Designing a nanobody against a proteasome activator subunit 4 domain

The target is the proteasome activator complex subunit 4 C-terminal domain-containing protein from Bdelloidea, possibly one domain of it.

Target sequence: MTFIAGVLGLCAIVLSSPYDIPTHVPDALMLLCEHLDDPDLIQKSIKQCLSEFRRTHHDSWHEHRERFTQDQLTILADALVSHNYYI

Starting nanobody, numbered sequentially along the chain: QVQLVESGGGSVQAGGSLRLSCAASGYTSSIKMLGWFRQAPGKEREGVAALLIEFNVTYYADSVKGRFTVSLDNAKNTVYLQMNSLKPEDTALYYCAAGLEESERYFRPSAYDYWGQGTQVTVSA

In silico complex, binder last:
């Protein structure tokens, strides 16, 4: 069970530096990804956060991705990529 | 439009290695996902390896993990499949595929928009 306030706090950490990767951001993203199968309100908040993170970090991603381990990048990619069988 | 041409196939004894190449041409800046597939006689085409270009993340079928490696040379618009410790079961026609959208169904042929004509790999016992 996840409190929505905890999720919103992690999202605020992730989104507080839209053009940089502070040291706590990769771990915060991993915690958010752990809760993507939570109830709809929590899931929506996480997906919105991940989408905004991707948007703000897109242009310098080749530099920013160096702040993540390869396992973290795989988890993040899995979370951000949509299912094709949603007609 | 995107065109894909595979090369590097051939015959090799079990335990050997081959490197497949897939040269992309045309509107290659639109490609977001690259895949390698194979099809043995009488079987369905199966995903072998995939690359999400932006993330620089690769995926491998369980049957090839640790033996096959995907890499991309952006300067040459060429993706490679390094195949080591080859087994007779790896015998198949190998295809390169390019997708205009990222998909978590990266081993499904329907996720890809462009295909090469294939290169044959034959592994003898």
């Amino acid at each position: 069970m996840t409190f929505i306030a905890g999720v919103l706090g992690l999202c605020a950490i992730v989104l507080s530096s839209p053009y940089d990767i502070p040291t706590h951001v990769p771990d915060a993203l991993m915690l958010l990804c752990e809760h993507l199968d939570d109830p709809d309100l929590i899931q929506k908040s996480i997906k919105q956060c991940l989408s905004e993170f991707r948007r703000t970090h897109h242009d310098s991603w080749h530099e920013h991705r160096e702040r993540f381990t390869q396992d973290q990048l795989t988890i993040l990619a899995d979370a951000l990529v949509s299912h094709n069988y949603y007609i | 439009q995107v065109q894909l041409v595979e090369s590097g196939g051939g015959s090799v004894q079990a335990g050997g290695s081959l490197r497949l190449s897939c040269a992309a041409s045309g509107y290659t800046s639109s490609i977001k996902m690259l895949g390698w597939f194979r099809q043995a006689p009488g079987k369905e085409r199966e995903g072998v390896a995939a690359l999400l270009i932006e993330f620089n993340v690769t995926y491998y079928a369980d049957s090839v993990k640790g033996r096959f490696t995907v890499s991309l040379d952006n300067a040459k618009n060429t993706v490679y499949l390094q195949m080591n410790s080859l087994k007779p079961e790896d015998t198949a026609l190998y295809y390169c595929a390019a997708g205009l959208e990222e998909s978590e169904r990266y081993f499904r042929p329907s996720a890809y928009d462009y295909w090469g004509q294939g290169t044959q790999v034959t592994v003898s016992a």

All structures and effects described here come from computational prediction, and none has been measured.

1. With Asn56Glu and Tyr59Trp, both in CDR2, the binder is predicted to grip the target better. Glu56 keeps the asparagine's contact with target Arg65 and trades a hydrogen bond to Gln70 for bonds to His62 and Arg65. Trp59 preserves the tyrosine's hydrogen bond to target Asp78 and also rests against Ala77 and Asp78. An acid beside an arginine and a broader ring over a helix could both contribute. This design becomes the template for the next round.

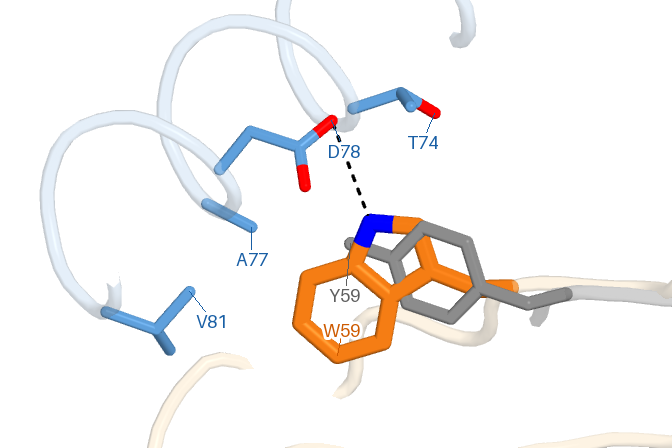
Tyr59Trp beside target Thr74, Ala77, Asp78 and Val81, with the old side chain gray, the new one orange and target residues blue. Each close-up shows one of several predicted models, with close polar atoms joined by dashes; the text follows the consensus of the predictions, so the two can differ.

2. Carrying Phe55Leu, Glu104Ile and Tyr106Arg, the binder is expected to attach more firmly. Leu55 stays against target Arg54 and Leu80, exchanging side-chain contact with Trp61 for Ala77. In CDR3, Ile104 gives up a hydrogen bond to target Ser82 but lies along Asp78, Val81 and Ser82, while Arg106 turns a hydrogen bond with Asp78 into a salt bridge. Replacing a negative charge and adding a positive one plausibly suits this acidic spot. All three changes join the template.

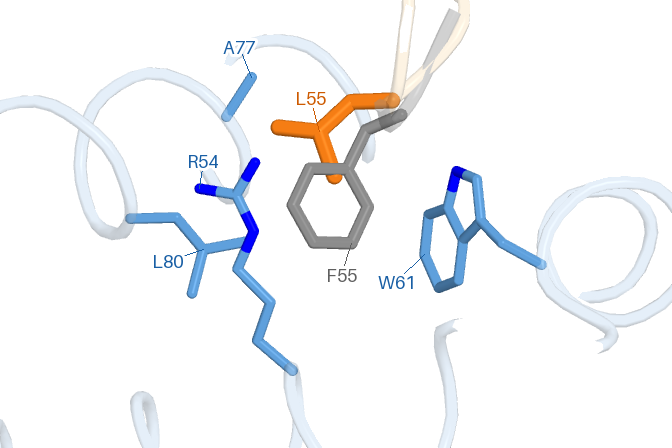
Phe55Leu among target Arg54, Trp61, Ala77 and Leu80.

3. Leu100Glu and Ser103Phe are evaluated together and are predicted to hurt binding. Neither residue at 100 holds a lasting contact with the target, and Phe103, like the serine, only grazes target Val81. Small shifts in CDR2 bring both gains and losses, so the contacts do not explain the decline. The template is unchanged.

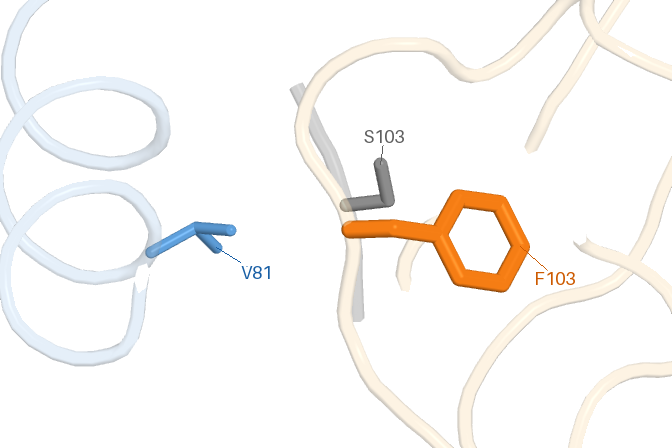
Ser103Phe near target Val81.

4. With Glu54Gln, Leu55Trp and Glu56Asn, the modelled grip is far worse. Gln54 reduces the salt bridge with target Arg54 to a neutral hydrogen bond, and Asn56 loses target His62. Trp55 fits against target Arg54, Trp61 and Leu80 but leaves Ala77. Removing two acids from a loop that faces arginines is a likely cause, although the bulky tryptophan may share the blame. All three are discarded.

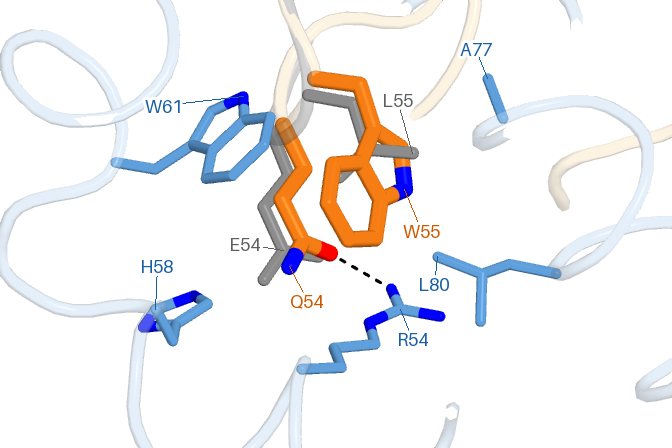
Leu55Trp and Glu54Gln with target Arg54, His58, Trp61, Ala77 and Leu80.

5. Carrying Thr58Val, Ser103Lys and Arg106Lys, the binder is predicted to attach less firmly. Lys106 still forms the salt bridge with target Asp78, and positions 58 and 103 remain at the fringe, skimming target Thr74 and Val81 respectively. The binder's Ile104 slips off Asp78 as Trp59 gains contact there. These modest rearrangements offer no clear explanation, and the template stands.

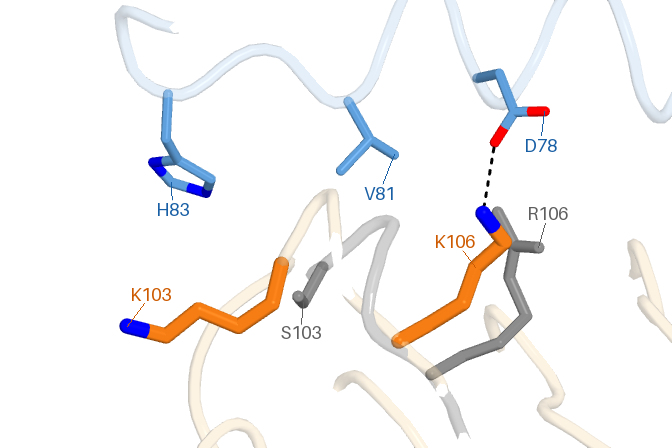
Arg106Lys and Ser103Lys near target Asp78, Val81 and His83.

6. Testing Ile53Pro with Trp59Tyr shows that the pair hurts computed binding. Tyr59 hydrogen-bonds to target Asp78 and still meets Thr74, but lacks the tryptophan's contact with Ala77. Position 53 makes no stable contact in either form, though proline could constrain the CDR2 backbone. Either lost nonpolar contact or altered loop shape might be responsible, and neither change is kept.

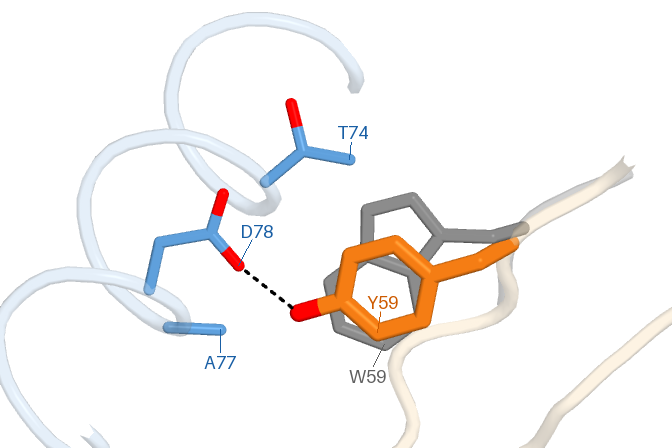
Trp59Tyr beside target Thr74, Ala77 and Asp78.

7. With Leu55Asn and Val57Tyr, the predicted grip is far worse, and the binder can no longer be placed reliably on the target. In the template, Leu55 touches target Arg54, Ala77 and Leu80, and Val57 sits against Leu73, Thr74 and Ala77. A polar amide probably suits this largely nonpolar surface poorly, and tyrosine may be too large for the valine's space. The template is retained.

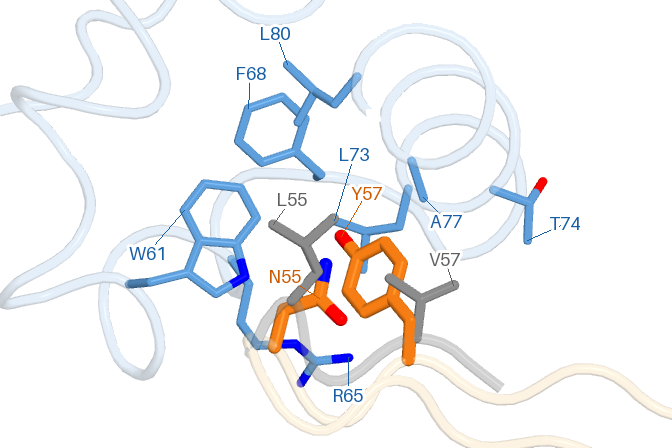
Val57Tyr and Leu55Asn, laid onto the template's pose, with target Trp61, Arg65, Phe68, Leu73, Thr74, Ala77 and Leu80.

8. Carrying Val57Tyr, Ile104Lys and Arg105Phe, the binder is expected to attach far less firmly, again with no trustworthy placement. Tyr57 is common to this round and the previous one, which strengthens the suspicion of crowding without proving it. Lys104 also puts a charge where isoleucine covered target Val81, whereas Arg105 had no persistent contact to lose. None is carried forward.

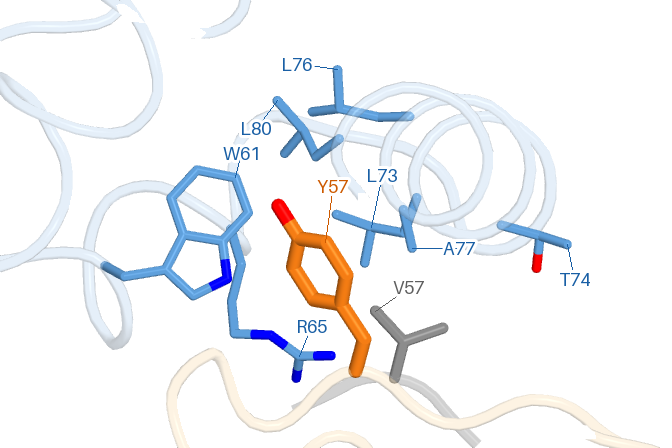
Val57Tyr with target Trp61, Arg65, Leu73, Thr74, Leu76, Ala77 and Leu80.

9. Thr58Val, Glu102Ser and Ile104Leu are assessed as a set and are predicted to hurt binding. Ser102 stays against target Val81 but cannot make the glutamate's salt bridge to Arg54. Leu104 touches the same residues as isoleucine, and Val58 drifts away from target Thr74. The binder's Glu54 also loses target His58. The missing bridge is conspicuous, but this combination cannot establish it as the cause. The template stays.

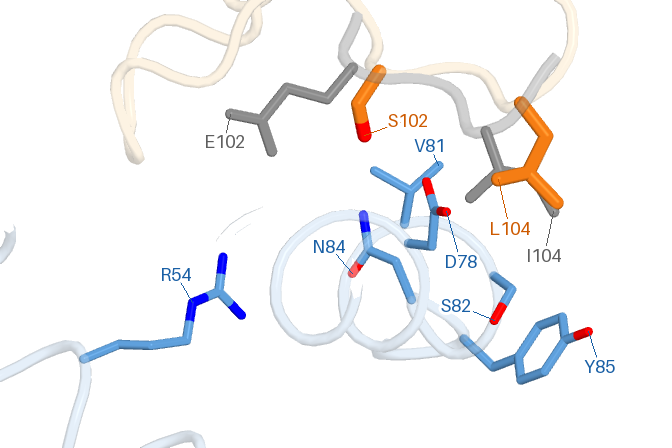
Ile104Leu and Glu102Ser with target Arg54, Asp78, Val81, Ser82, Asn84 and Tyr85.

10. With Leu52Tyr, Glu102Gly and Ile104Val, the binder is predicted to grip about as well as the template. Tyr52 settles against target Ala77 and Val81, which leucine only brushed. Gly102 forfeits the bridge to target Arg54, and the shorter Val104 retains only Asp78. The tyrosine may offset these losses, or the bridge from 102 may matter little. The changes are not adopted.

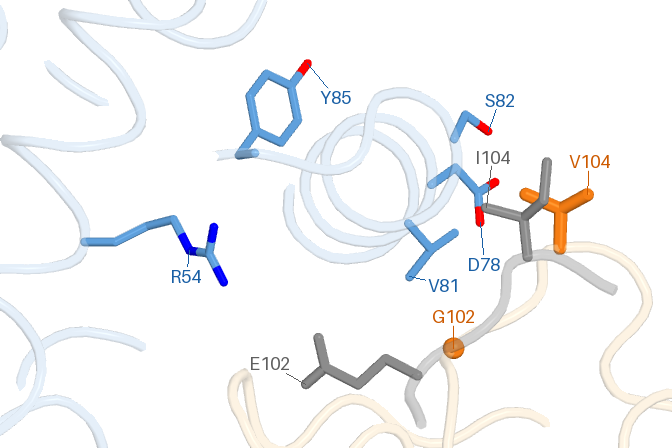
Ile104Val and Glu102Gly with target Arg54, Asp78, Val81, Ser82 and Tyr85.

11. Carrying Thr58Ser, Glu102Ala and Ser103Phe, the binder is expected to attach more firmly. Ala102 also lacks the bridge to target Arg54, but keeps Val81 and forms a backbone-to-backbone hydrogen bond with Ser82. Phe103 now lies against target Ser82, Asn84 and Ile87, while Ser58 makes no lasting contact. The same phenylalanine found little to touch in round 3, alongside Glu100 and Glu102, so its fit seems to depend on its neighbors. Alanine may let CDR3 align with the target's terminal loop. This design becomes the template.

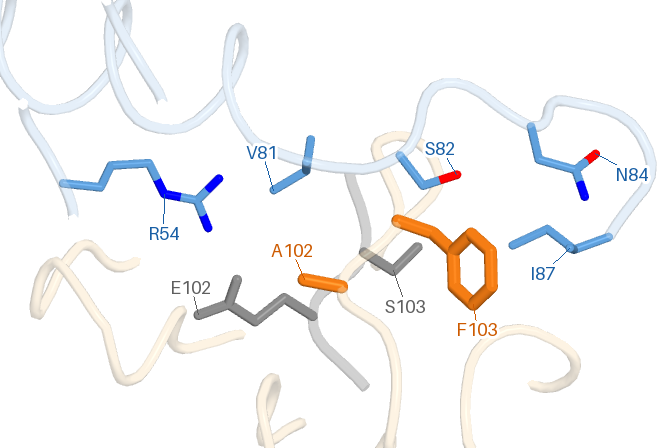
Glu102Ala and Ser103Phe with target Arg54, Val81, Ser82, Asn84 and Ile87.

12. Evaluated together, Glu54Leu, Ile104Leu and Ser110Trp severely hurt predicted binding and leave the binder's position uncertain. Leucine cannot replace the salt bridge from Glu54 to target Arg54. In the template, Ile104 now touches target Asp78, Val81, His83 and Tyr85, and Ser110 only skims Ile87. Since Leu104 kept its contacts in round 9, the lost charge is the stronger suspect, though Trp110 could also interfere. The template is unchanged.

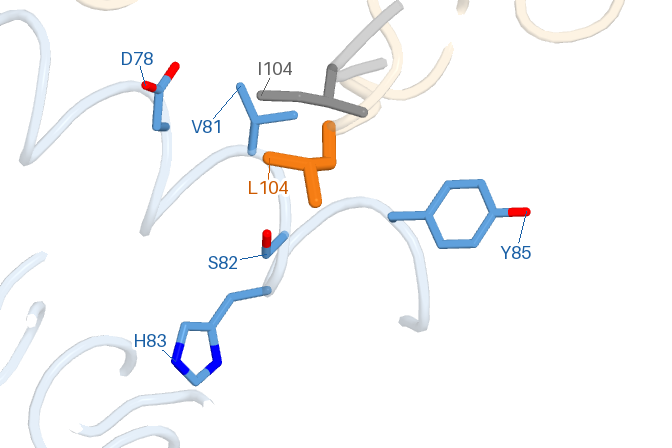
Ile104Leu among target Asp78, Val81, Ser82, His83 and Tyr85.

13. With Glu54Gly and Leu55Ser, the computed grip is far worse, and no dependable arrangement of the complex emerges. Glycine removes the bridge to target Arg54, and serine is too small and polar to cover Trp61, Leu76, Ala77 and Leu80 as leucine does. The pair probably strips CDR2 of both a charged and a hydrophobic anchor. Both are dropped.

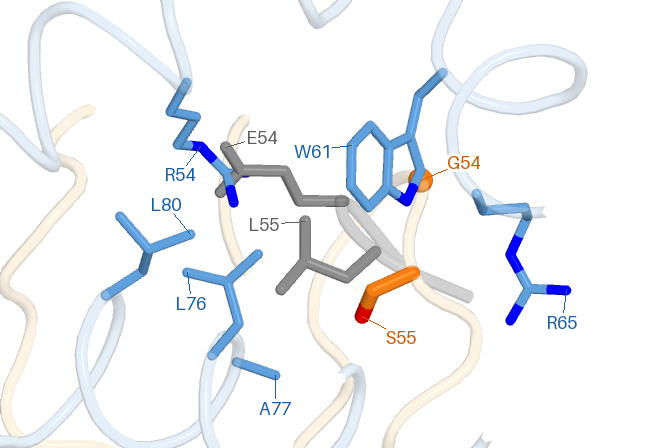
Leu55Ser and Glu54Gly with target Arg54, Trp61, Arg65, Leu76, Ala77 and Leu80.

14. Carrying Phe103Met, Ile104Pro and Ser110Asp, the binder is predicted to attach far less firmly. Met103 holds none of the phenylalanine's contacts, and Asp110 finds no partner. Pro104 retains only target Val81 and, lacking an amide hydrogen, cannot donate a backbone hydrogen bond. The backbone links from both 102 and 104 to target Ser82 disappear, suggesting that CDR3 peels away from the terminal loop. The template is retained.

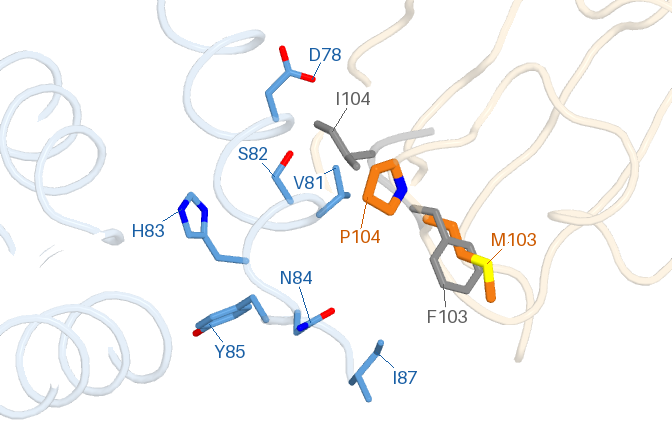
Ile104Pro and Phe103Met along target Asp78, Val81, Ser82, His83, Asn84, Tyr85 and Ile87.

15. Glu56Asn, Trp59Tyr and Arg108Glu are tested together and greatly hurt modelled binding. Asn56 keeps a backbone hydrogen bond with target Arg65 but loses the salt bridge that Glu56 makes in this template. Tyr59 trades target Ala77 for Thr74 and Asp78, and Glu108 loses the arginine's hydrogen bond to the Ile87 backbone. The binder shifts on the target, perhaps because both CDR2 and CDR3 lose footholds. None of the changes is kept.

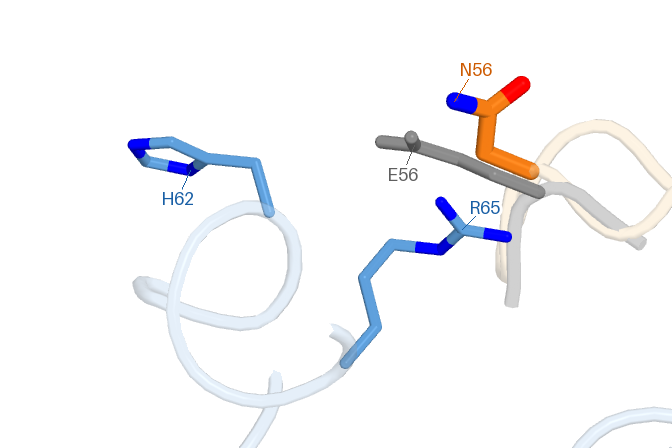
Glu56Asn beside target His62 and Arg65.

16. With Ala102Arg and Phe103Ala, the binder is predicted to grip far worse and has no well-defined placement. Alanine at 103 removes the ring that lay against target Ser82, Asn84 and Ile87. Arginine at 102 brings bulk and positive charge to a position that can reach target Arg54, so repulsion may compound the lost contact. The template stays.

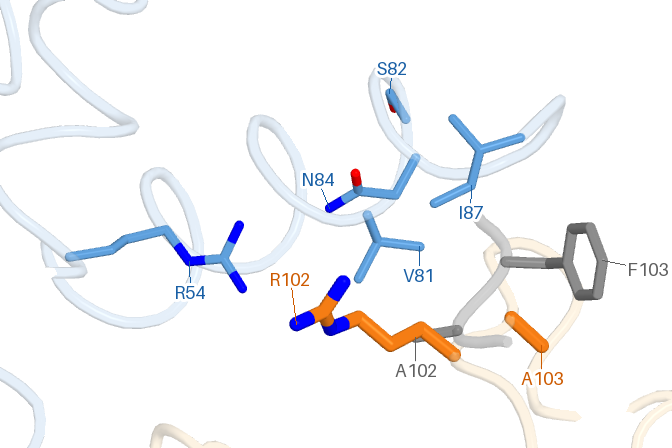
Ala102Arg and Phe103Ala with target Arg54, Val81, Ser82, Asn84 and Ile87.

17. Carrying Trp59Glu and Arg105Met, the binder is expected to attach far less firmly. Glu59 loses the tryptophan's contact with target Ala77 and places an acid near Asp78, where repulsion is plausible. Met105 still rests against target Tyr85 but cannot make the arginine's hydrogen bond to its backbone. The binder's Glu56 also loses its bridge to target Arg65. Both changes are discarded.

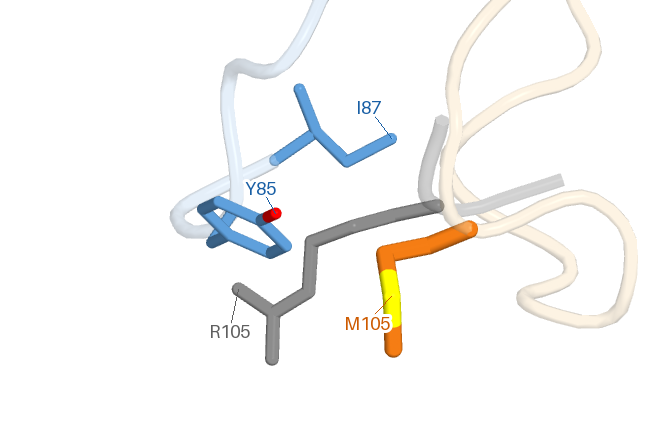
Arg105Met beside target Tyr85 and Ile87.

The best design is the template from round 11, which combines the changes of rounds 1, 2 and 11. It is predicted to bind far better than the starting nanobody, and its interface is modelled with confidence.

Final sequence: QVQLVESGGGSVQAGGSLRLSCAASGYTSSIKMLGWFRQAPGKEREGVAALLIELEVSWYADSVKGRFTVSLDNAKNTVYLQMNSLKPEDTALYYCAAGLEAFIRRFRPSAYDYWGQGTQVTVSA

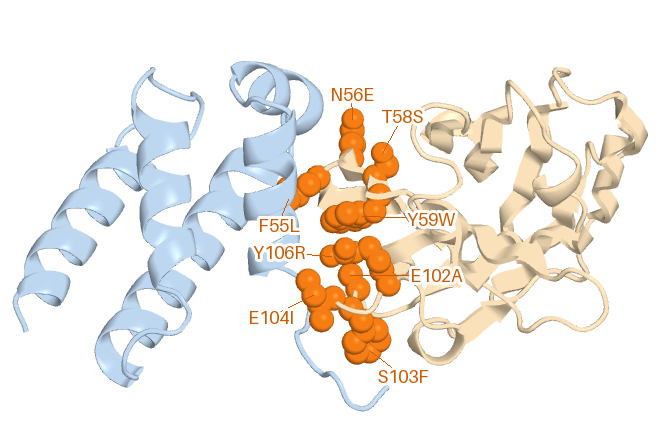
The whole final complex, with the target pale blue, the binder pale orange and side chains that differ from the start as orange spheres.

Because every round combines changes, preferences at single positions remain inferences. On the target's helices, the predictions favor a CDR2 with acids flanking a hydrophobic residue: Glu54 pairs with target Arg54, Glu56 pairs with target Arg65, and Leu55 covers Trp61, Leu76, Ala77 and Leu80. A compact Val57 suits target Leu73 and Ala77, while Leu52 and the broad ring of Trp59 add further cover around Ala77.

Along the target's terminal loop, from Val81 to Ile87, the predictions favor close backbone pairing with CDR3. A small Ala102 and a branched, nonpolar Ile104 both hydrogen-bond through their backbones to target Ser82, with the aromatic Phe103 reaching Asn84 and Ile87. The binder's Arg105 and Arg108 bond to the target backbone at Tyr85 and Ile87, and Arg106 answers the negative charge of target Asp78.

Designs fare poorly in the predictions when they remove the acid at 54 or 56, make 55 small or polar, or put tyrosine at 57, an acid at 59 or 108, arginine at 102, or proline or lysine at 104. The salt bridge from 102, by contrast, appears expendable when CDR3 can instead lie closely along the target's tail.